Target, a Lactobacillus zinc metalloproteinase: MKTTKLMVIAGLSVSLMGLSNLSSTTASAASVKTIQKVQTKAVLQKVSTHYNSKAKSLHISGLATQGNKVVVKYGTKKLATTNINAKHEFDTKVKFTGYKTISLYAVNKANKRVTPIVKLTANRYAAPTPTVEKSHRTSKAINYDLTTAKNKGTLVFYYQGKKFYSQKVKSTKTRISFTQDQLKGKKGNFTVRYFQTSKKASPAVKAPIVKVGSVTQIFY

Starting nanobody (VHH): QVQLVESGGGLVQAGGSLRLSCTASGYTDGIHAMAWYRQAPGKERELVAAIKKDGRTKYADSVKGRFTISRDNTKNTVSLQMDSLKPEDTAVYYCNAKALTEDENLIEDFWGQGTQVTVSS

Backbone model:
């Protein structure tokens, strides 16, 4: 999952390419030759994502050094095909409900793939799943110890599908407590999601409403 | 949607070693964590070791220093190396995955069928 695999941009292209706009110094014959050498490496570059929670859609943009269209897949399902413009840019918005890997690649006019596949796993477009590390219940309260990948964002507890409690995260380890009065005979479990700016909410994890006196470790 | 296939159980003398393996198939992109649990006769199922997608591990106190959990992220395989085995380690060992449900909204537990480990004196 880690960061670095998607960012192999080396040698690519940046480029420069296609951008007959000459981003840059590409107006000369030498610039044209440099662009042509970079164009021999067909890749997607600078792939960026931004999730809009209100629209429930993921905005995907980037550069494609070759090809006519970019194909966007969610798991094995094609979500979109979007044109690559004269500046080698592509930009699209897609809707989906889950957390499967999104795959991107460019195709030519014959719909043949011409670039390597860029894979965007869920951690790229969604907040990482929080962990309920421990719960402890006394006659006065239930306590949940949670871990998040970052020290910012928001944890939201739901009961039977409705928001019950929300707290901003200030540390990768957060304790959240509910008094016996707040529980009011609730049974079963809460679910918890983690939210980060510009990302899809994490999947829900269960936070069981354990019996008084119980201490449970590692259960989501 | 996620299926777990276990192997490596058996009979071993005290002080010996066994290596359990579990391979996940199906919707493996949705796996959040994998773990081994065990259940001895007359006892409740208990966590033995867990490994999260980011590589963090946790162990039951009773197995720390003797058992090692590891994960091959590319194969969605988790292994449990069990060294210095004791008769008290005798149990059915279950592979567990915490993974997305079919509707992709919730992380749930998925279980293998279990494999017997018997440690004789």

The site spanned target strands and loops. The binder's CDR3 lay along target Pro203 to Lys206, CDR1 reached Lys100 and Thr101, and CDR2 faced Thr131 and Glu133. Numbering is sequential along each chain, not an antibody scheme. None of these binders was made or assayed; all structures and outcomes were computed.

## Trial 1

The edits were Lys98→His, Glu108→Tyr and Asp109→Tyr, all in CDR3. Lys98 had rested against target Tyr220, Glu108 had paired with target Lys206, and Asp109 had no stable partner. The model expected binding to fall sharply. No reliable complex emerged, though losing the salt bridge may have contributed.

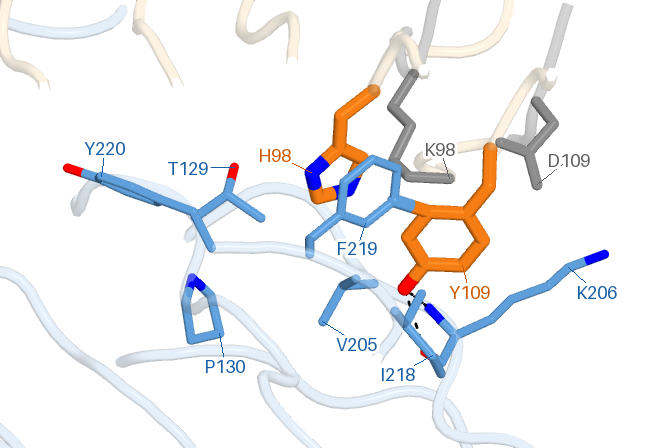
Asp109→Tyr and Lys98→His near target Lys206 and Tyr220, with old side chains gray, new ones orange and target residues blue. Only one of the repeated predictions is pictured each time, with dashes for its possible hydrogen bonds; the text counts only contacts that most of the models share.

## Trial 2

Arg56→Thr in CDR2 accompanied Leu100→Ile and Leu106→Phe in CDR3. Arg56 had grazed target Glu133 and Thr147, Leu100 had contacted target Tyr99 and Pro203, and Leu106 had lain along target Ala204 to Lys206. Predicted affinity worsened. The binder's placement became uncertain. Both leucine replacements stayed hydrophobic, so shape may have mattered.

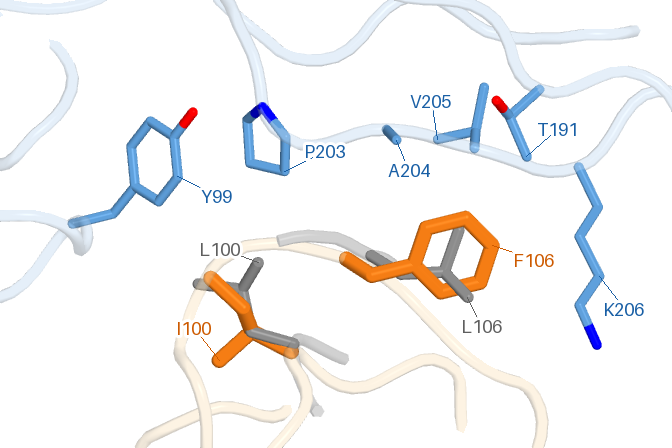
Leu106→Phe and Leu100→Ile near target Tyr99, Pro203 and Lys206.

## Trial 3

Tyr27→Asp in CDR1 joined Glu108→Ile and Asp109→Tyr. Tyr27 had leaned on target Lys100 and hydrogen-bonded to its backbone, while Glu108 had paired with target Lys206. Following these edits, the binder was predicted to hold far less tightly. Without a trustworthy structure, the loss of those contacts was only a possible cause.

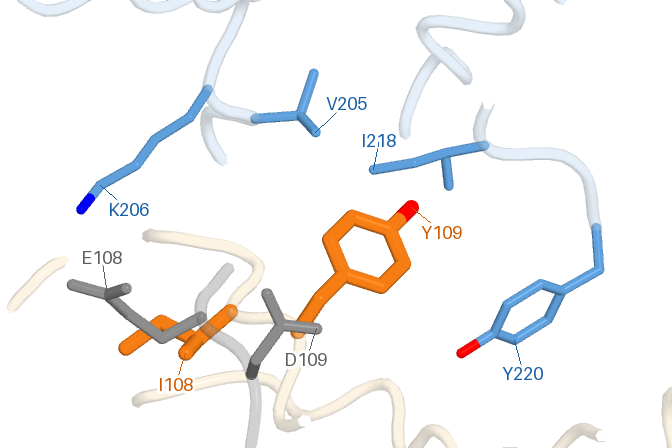
Asp109→Tyr and Glu108→Ile near target Val205 and Lys206.

## Trial 4

Leu100→Phe and Ile107→Pro changed residues that had both touched target Pro203. Ile107 had also contacted target Val205 and bonded backbone to backbone with target Ala204. The result was likely much looser than the incumbent, by prediction. No dependable pose was found. Proline lacks an amide hydrogen and restricts the backbone, so it may have disrupted that pairing.

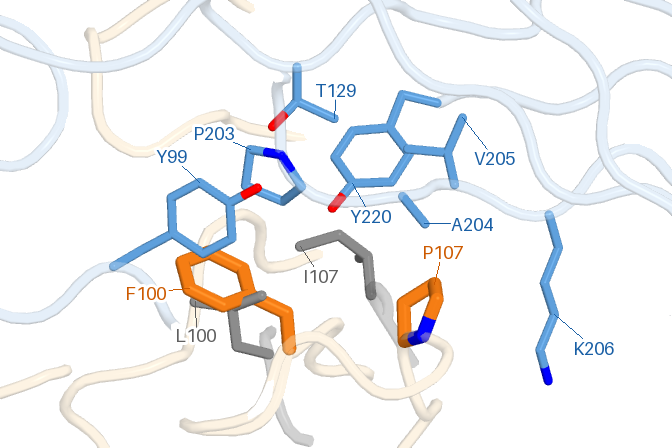
Ile107→Pro and Leu100→Phe near target Tyr99, Pro203 and Ala204.

## Trial 5

Next came Tyr27→Val, Lys98→Tyr and Asp109→Glu. Tyr27 had touched target Lys100, Lys98 had touched target Tyr220, and Asp109 had been free. This variant probably bound about as strongly as the incumbent in the model, and was not kept.

Tyr98 still met target Tyr220, but Val27 lost its partner. The binder shifted, bringing its Thr28, His32 and Ala50 against target Lys100, Tyr220 and Phe219, respectively, which perhaps offset lost hydrogen bonds.

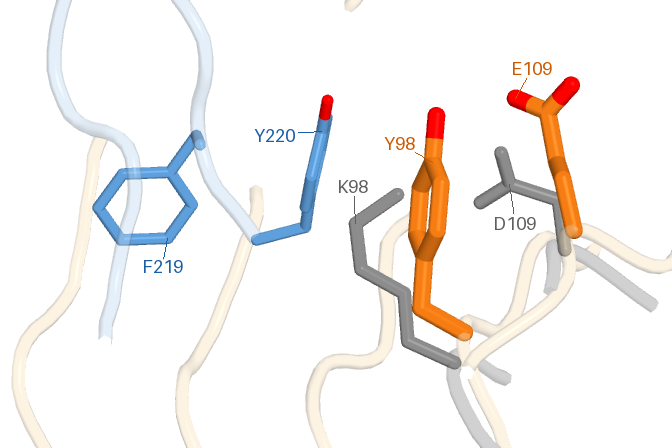
Lys98→Tyr and Asp109→Glu near target Phe219 and Tyr220.

## Trial 6

Tyr27→Leu came with Asn105→Asp in CDR3. Tyr27 had engaged target Lys100, and the Asn105 backbone had hydrogen-bonded to target Arg193 and Ala204. The model expected binding to rise, and both edits entered the incumbent.

Asp105 kept the bond to target Ala204 and formed a salt bridge with Arg193, while Leu27 made no lasting contact. Binder His32 and Ala50 also gained target Tyr220 and Phe219. Placing an acid beside the arginine was the likeliest benefit, although neither edit was tried alone.

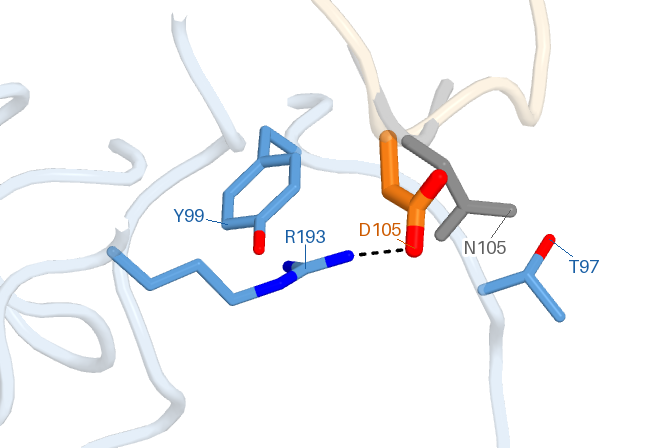
Asn105→Asp near target Tyr99 and Arg193.

## Trial 7

The edits were Ala50→Ile in CDR2, Lys98→Ile and Leu106→Tyr. On the target, Ala50 had touched Phe219, Lys98 had touched Tyr220, and Leu106 had touched Ala204 and Lys206. Computed affinity worsened greatly. The binder could not be placed reliably, so crowding by the larger side chains at 50 and 106 remained a guess.

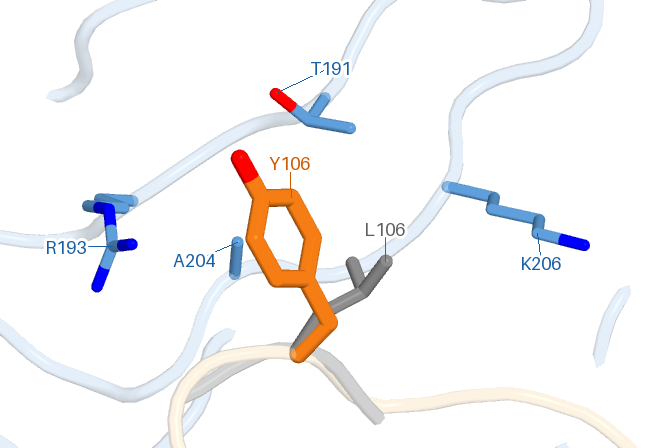
Leu106→Tyr near target Arg193, Ala204 and Lys206.

## Trial 8

Lys58→Trp in CDR2 was paired with Ile107→Gln. Lys58 had hydrogen-bonded to target Gln217 and touched Phe219; Ile107 had covered target Pro203 and Val205. With these edits, the binder was expected to hold far less tightly.

Trp58 met target Ile218 instead. Gln107 kept its backbone bond and its contact with target Val205 but lost Pro203. A polar amide plausibly suited this nonpolar patch poorly, though the tryptophan could have shared the blame.

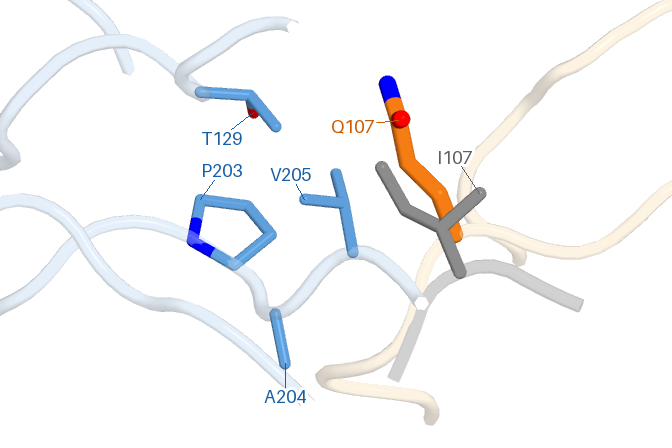
Ile107→Gln near target Pro203, Ala204 and Val205.

## Trial 9

His32→Ile in CDR1 joined Lys52→Tyr and Thr57→Leu in CDR2. His32 and Lys52 had both hydrogen-bonded to the backbone of target Tyr220. His32 had also touched target Thr129, Lys52 had engaged target Thr131 and Phe219, and Thr57 had brushed that phenylalanine. The prediction was a binder likely looser than the incumbent.

Tyr52 bonded to target Thr131 and touched Tyr220, but Ile32 and Leu57 found no stable partners. The pose moved and binder Arg56 lost its bonds to target Thr131 and Glu133, possibly explaining the decline.

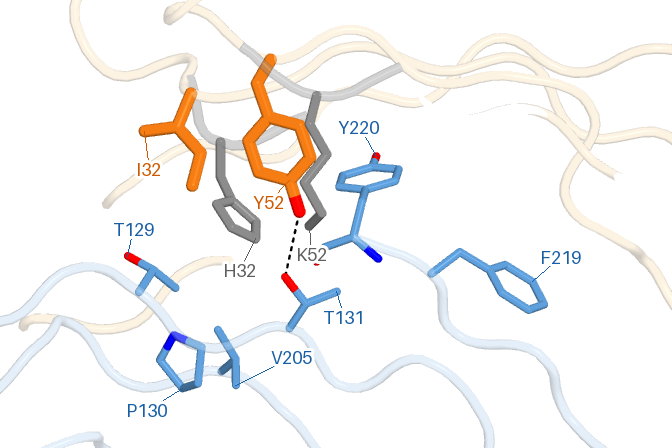
Lys52→Tyr and His32→Ile near target Thr129, Thr131 and Tyr220.

## Trial 10

This trial combined Lys52→Ile, Lys53→Arg and, in CDR3, Glu104→Gly. Lys52 had engaged target Thr131, Phe219 and Tyr220, Lys53 had been free, and Glu104 had only skimmed target Gly98 and Tyr99. As modelled, the variant probably bound more strongly, and it became the incumbent.

Ile52 settled against target Tyr220, as did binder Ala33 and Ala35, while binder Tyr37 hydrogen-bonded to it. Binder His32 and Ala50 lost their respective contacts with target Tyr220 and Phe219. Arg53 and Gly104 added no contacts, so a more hydrophobic seat for target Tyr220 was a plausible but unisolated cause.

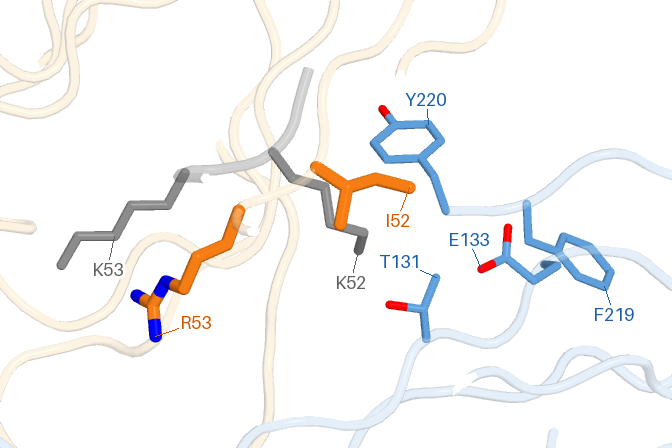
Lys52→Ile and Lys53→Arg near target Thr131, Glu133 and Tyr220.

## Trial 11

His32→Tyr and Ala35→Ile enlarged CDR1 residues that had touched target Thr129 and Tyr220, respectively. The model expected binding to fall. Tyr32 kept its contact, but binder Ile35, Tyr37 and Ala50 all lost target Tyr220. Isoleucine may have filled space that the ring needed.

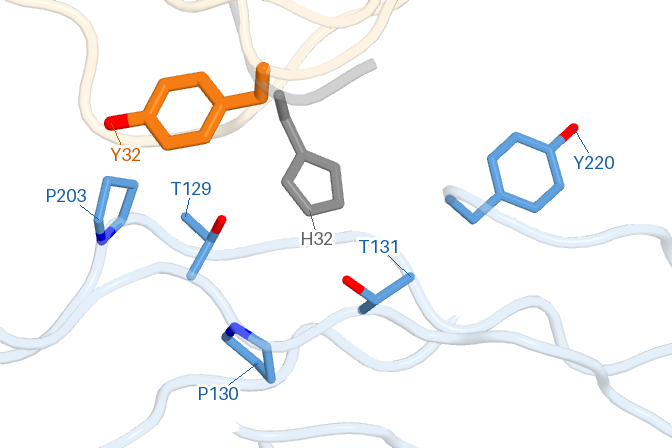
His32→Tyr near target Thr129 and Tyr220.

## Trial 12

Leu27→Tyr and Asp29→Glu both lay in CDR1. Leu27 had lacked a stable partner, and Asp29 had hydrogen-bonded to target Thr101. Predicted affinity improved, and both edits were carried forward.

The restored Tyr27 lay against target Lys100, while Glu29 bonded to both the side chain and the backbone of target Thr101. Glutamate's extra reach, the aromatic packing or both could have helped.

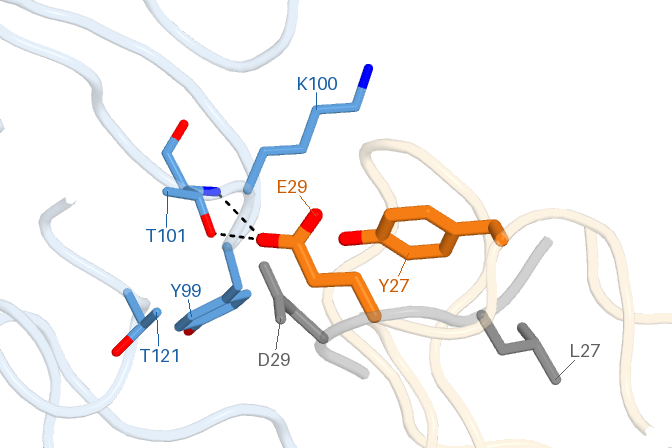
Asp29→Glu and Leu27→Tyr near target Lys100 and Thr101.

## Trial 13

The edits were Tyr27→Phe, Arg56→Ile and Asp109→Gly. Tyr27 had touched target Lys100, and Asp109 had been free. Arg56 had hydrogen-bonded to target Thr131, paired with Glu133 and rested on Thr147. Afterward, the binder was predicted to hold far less tightly. No credible pose remained. Isoleucine could not supply arginine's polar bonds, making it the leading suspect.

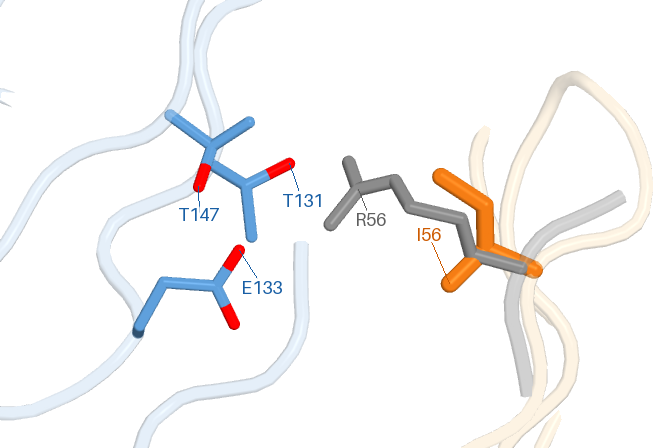
Arg56→Ile, overlaid on the earlier design's pose, near target Thr131, Glu133 and Thr147.

## Trial 14

Lys98→Ile, Asp103→Glu and Asp105→Trp all altered CDR3. Lys98 had touched target Tyr220, while Asp103 and Asp105 had formed salt bridges with target Lys100 and Arg193. The computed result was likely far looser than the incumbent. The new contacts were unresolved, but tryptophan could not pair by charge with target Arg193, which may have contributed.

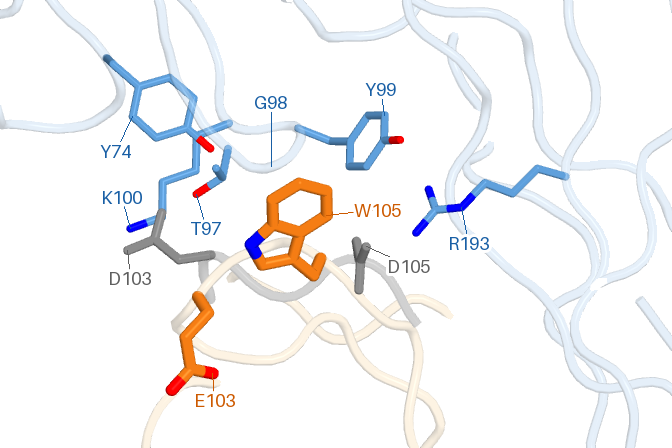
Asp105→Trp and Asp103→Glu near target Lys100 and Arg193.

## Trial 15

Leu100→Tyr came with Gly104→Asn. Leu100 had contacted target Tyr99 and Pro203, and Gly104 had grazed target Gly98 and Tyr99. In the model, this variant probably bound much less strongly.

Tyr100 kept the same partners and Asn104 had none. Elsewhere, binder Ile107 lost target Pro203, binder Ala33 lost target Tyr220, and binder Glu29 lost the backbone of target Thr101. Added bulk or reduced loop flexibility may have unsettled the wider interface.

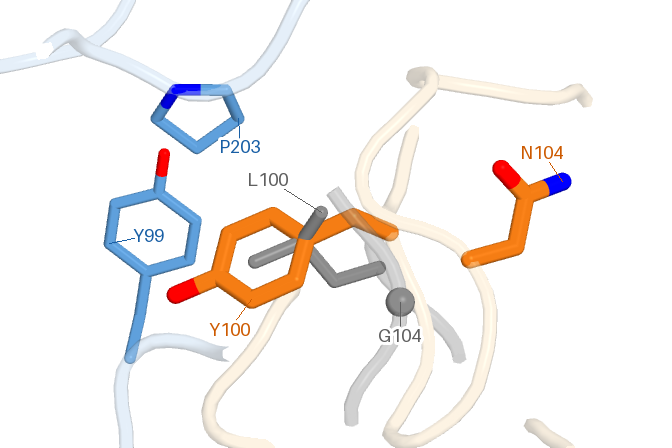
Leu100→Tyr and Gly104→Asn near target Tyr99 and Pro203.

## The design and its interface

The best design came from trial 12 and was predicted to bind far better than the start: QVQLVESGGGLVQAGGSLRLSCTASGYTEGIHAMAWYRQAPGKERELVAAIIRDGRTKYADSVKGRFTISRDNTKNTVSLQMDSLKPEDTAVYYCNAKALTEDGDLIEDFWGQGTQVTVSS

It carried Asp29→Glu, Lys52→Ile, Lys53→Arg, Glu104→Gly and Asn105→Asp.

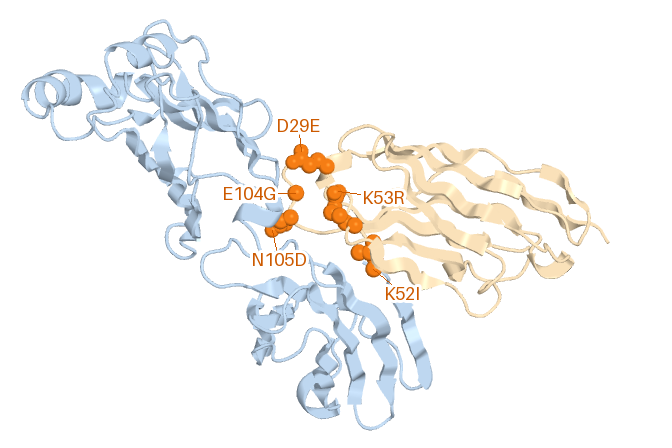
The final complex, with the target pale blue, the binder pale orange and side chains that differ from the start as orange spheres.

The predictions favored matched charges: acids at binder 102 and 103 facing target Lys100, an acid at 105 facing target Arg193, and binder Arg56 and Lys58 facing target Glu133. They also favored aliphatic Leu100, Leu106 and Ile107 in the binder along target Pro203 to Lys206, with backbone bonds to target Ala204. Target Tyr220 appeared to suit a hydrophobic residue at binder 52 and small ones at 33 and 35, while binder Tyr27 and Glu29 held target Lys100 and Thr101.

Designs fared worse with aromatics at binder 100 or 106, proline or glutamine at 107, extra bulk at 35, or uncharged replacements for Arg56, Lys58, Asp105 or Glu108. Because every trial combined edits, these remained inferred preferences for the individual positions.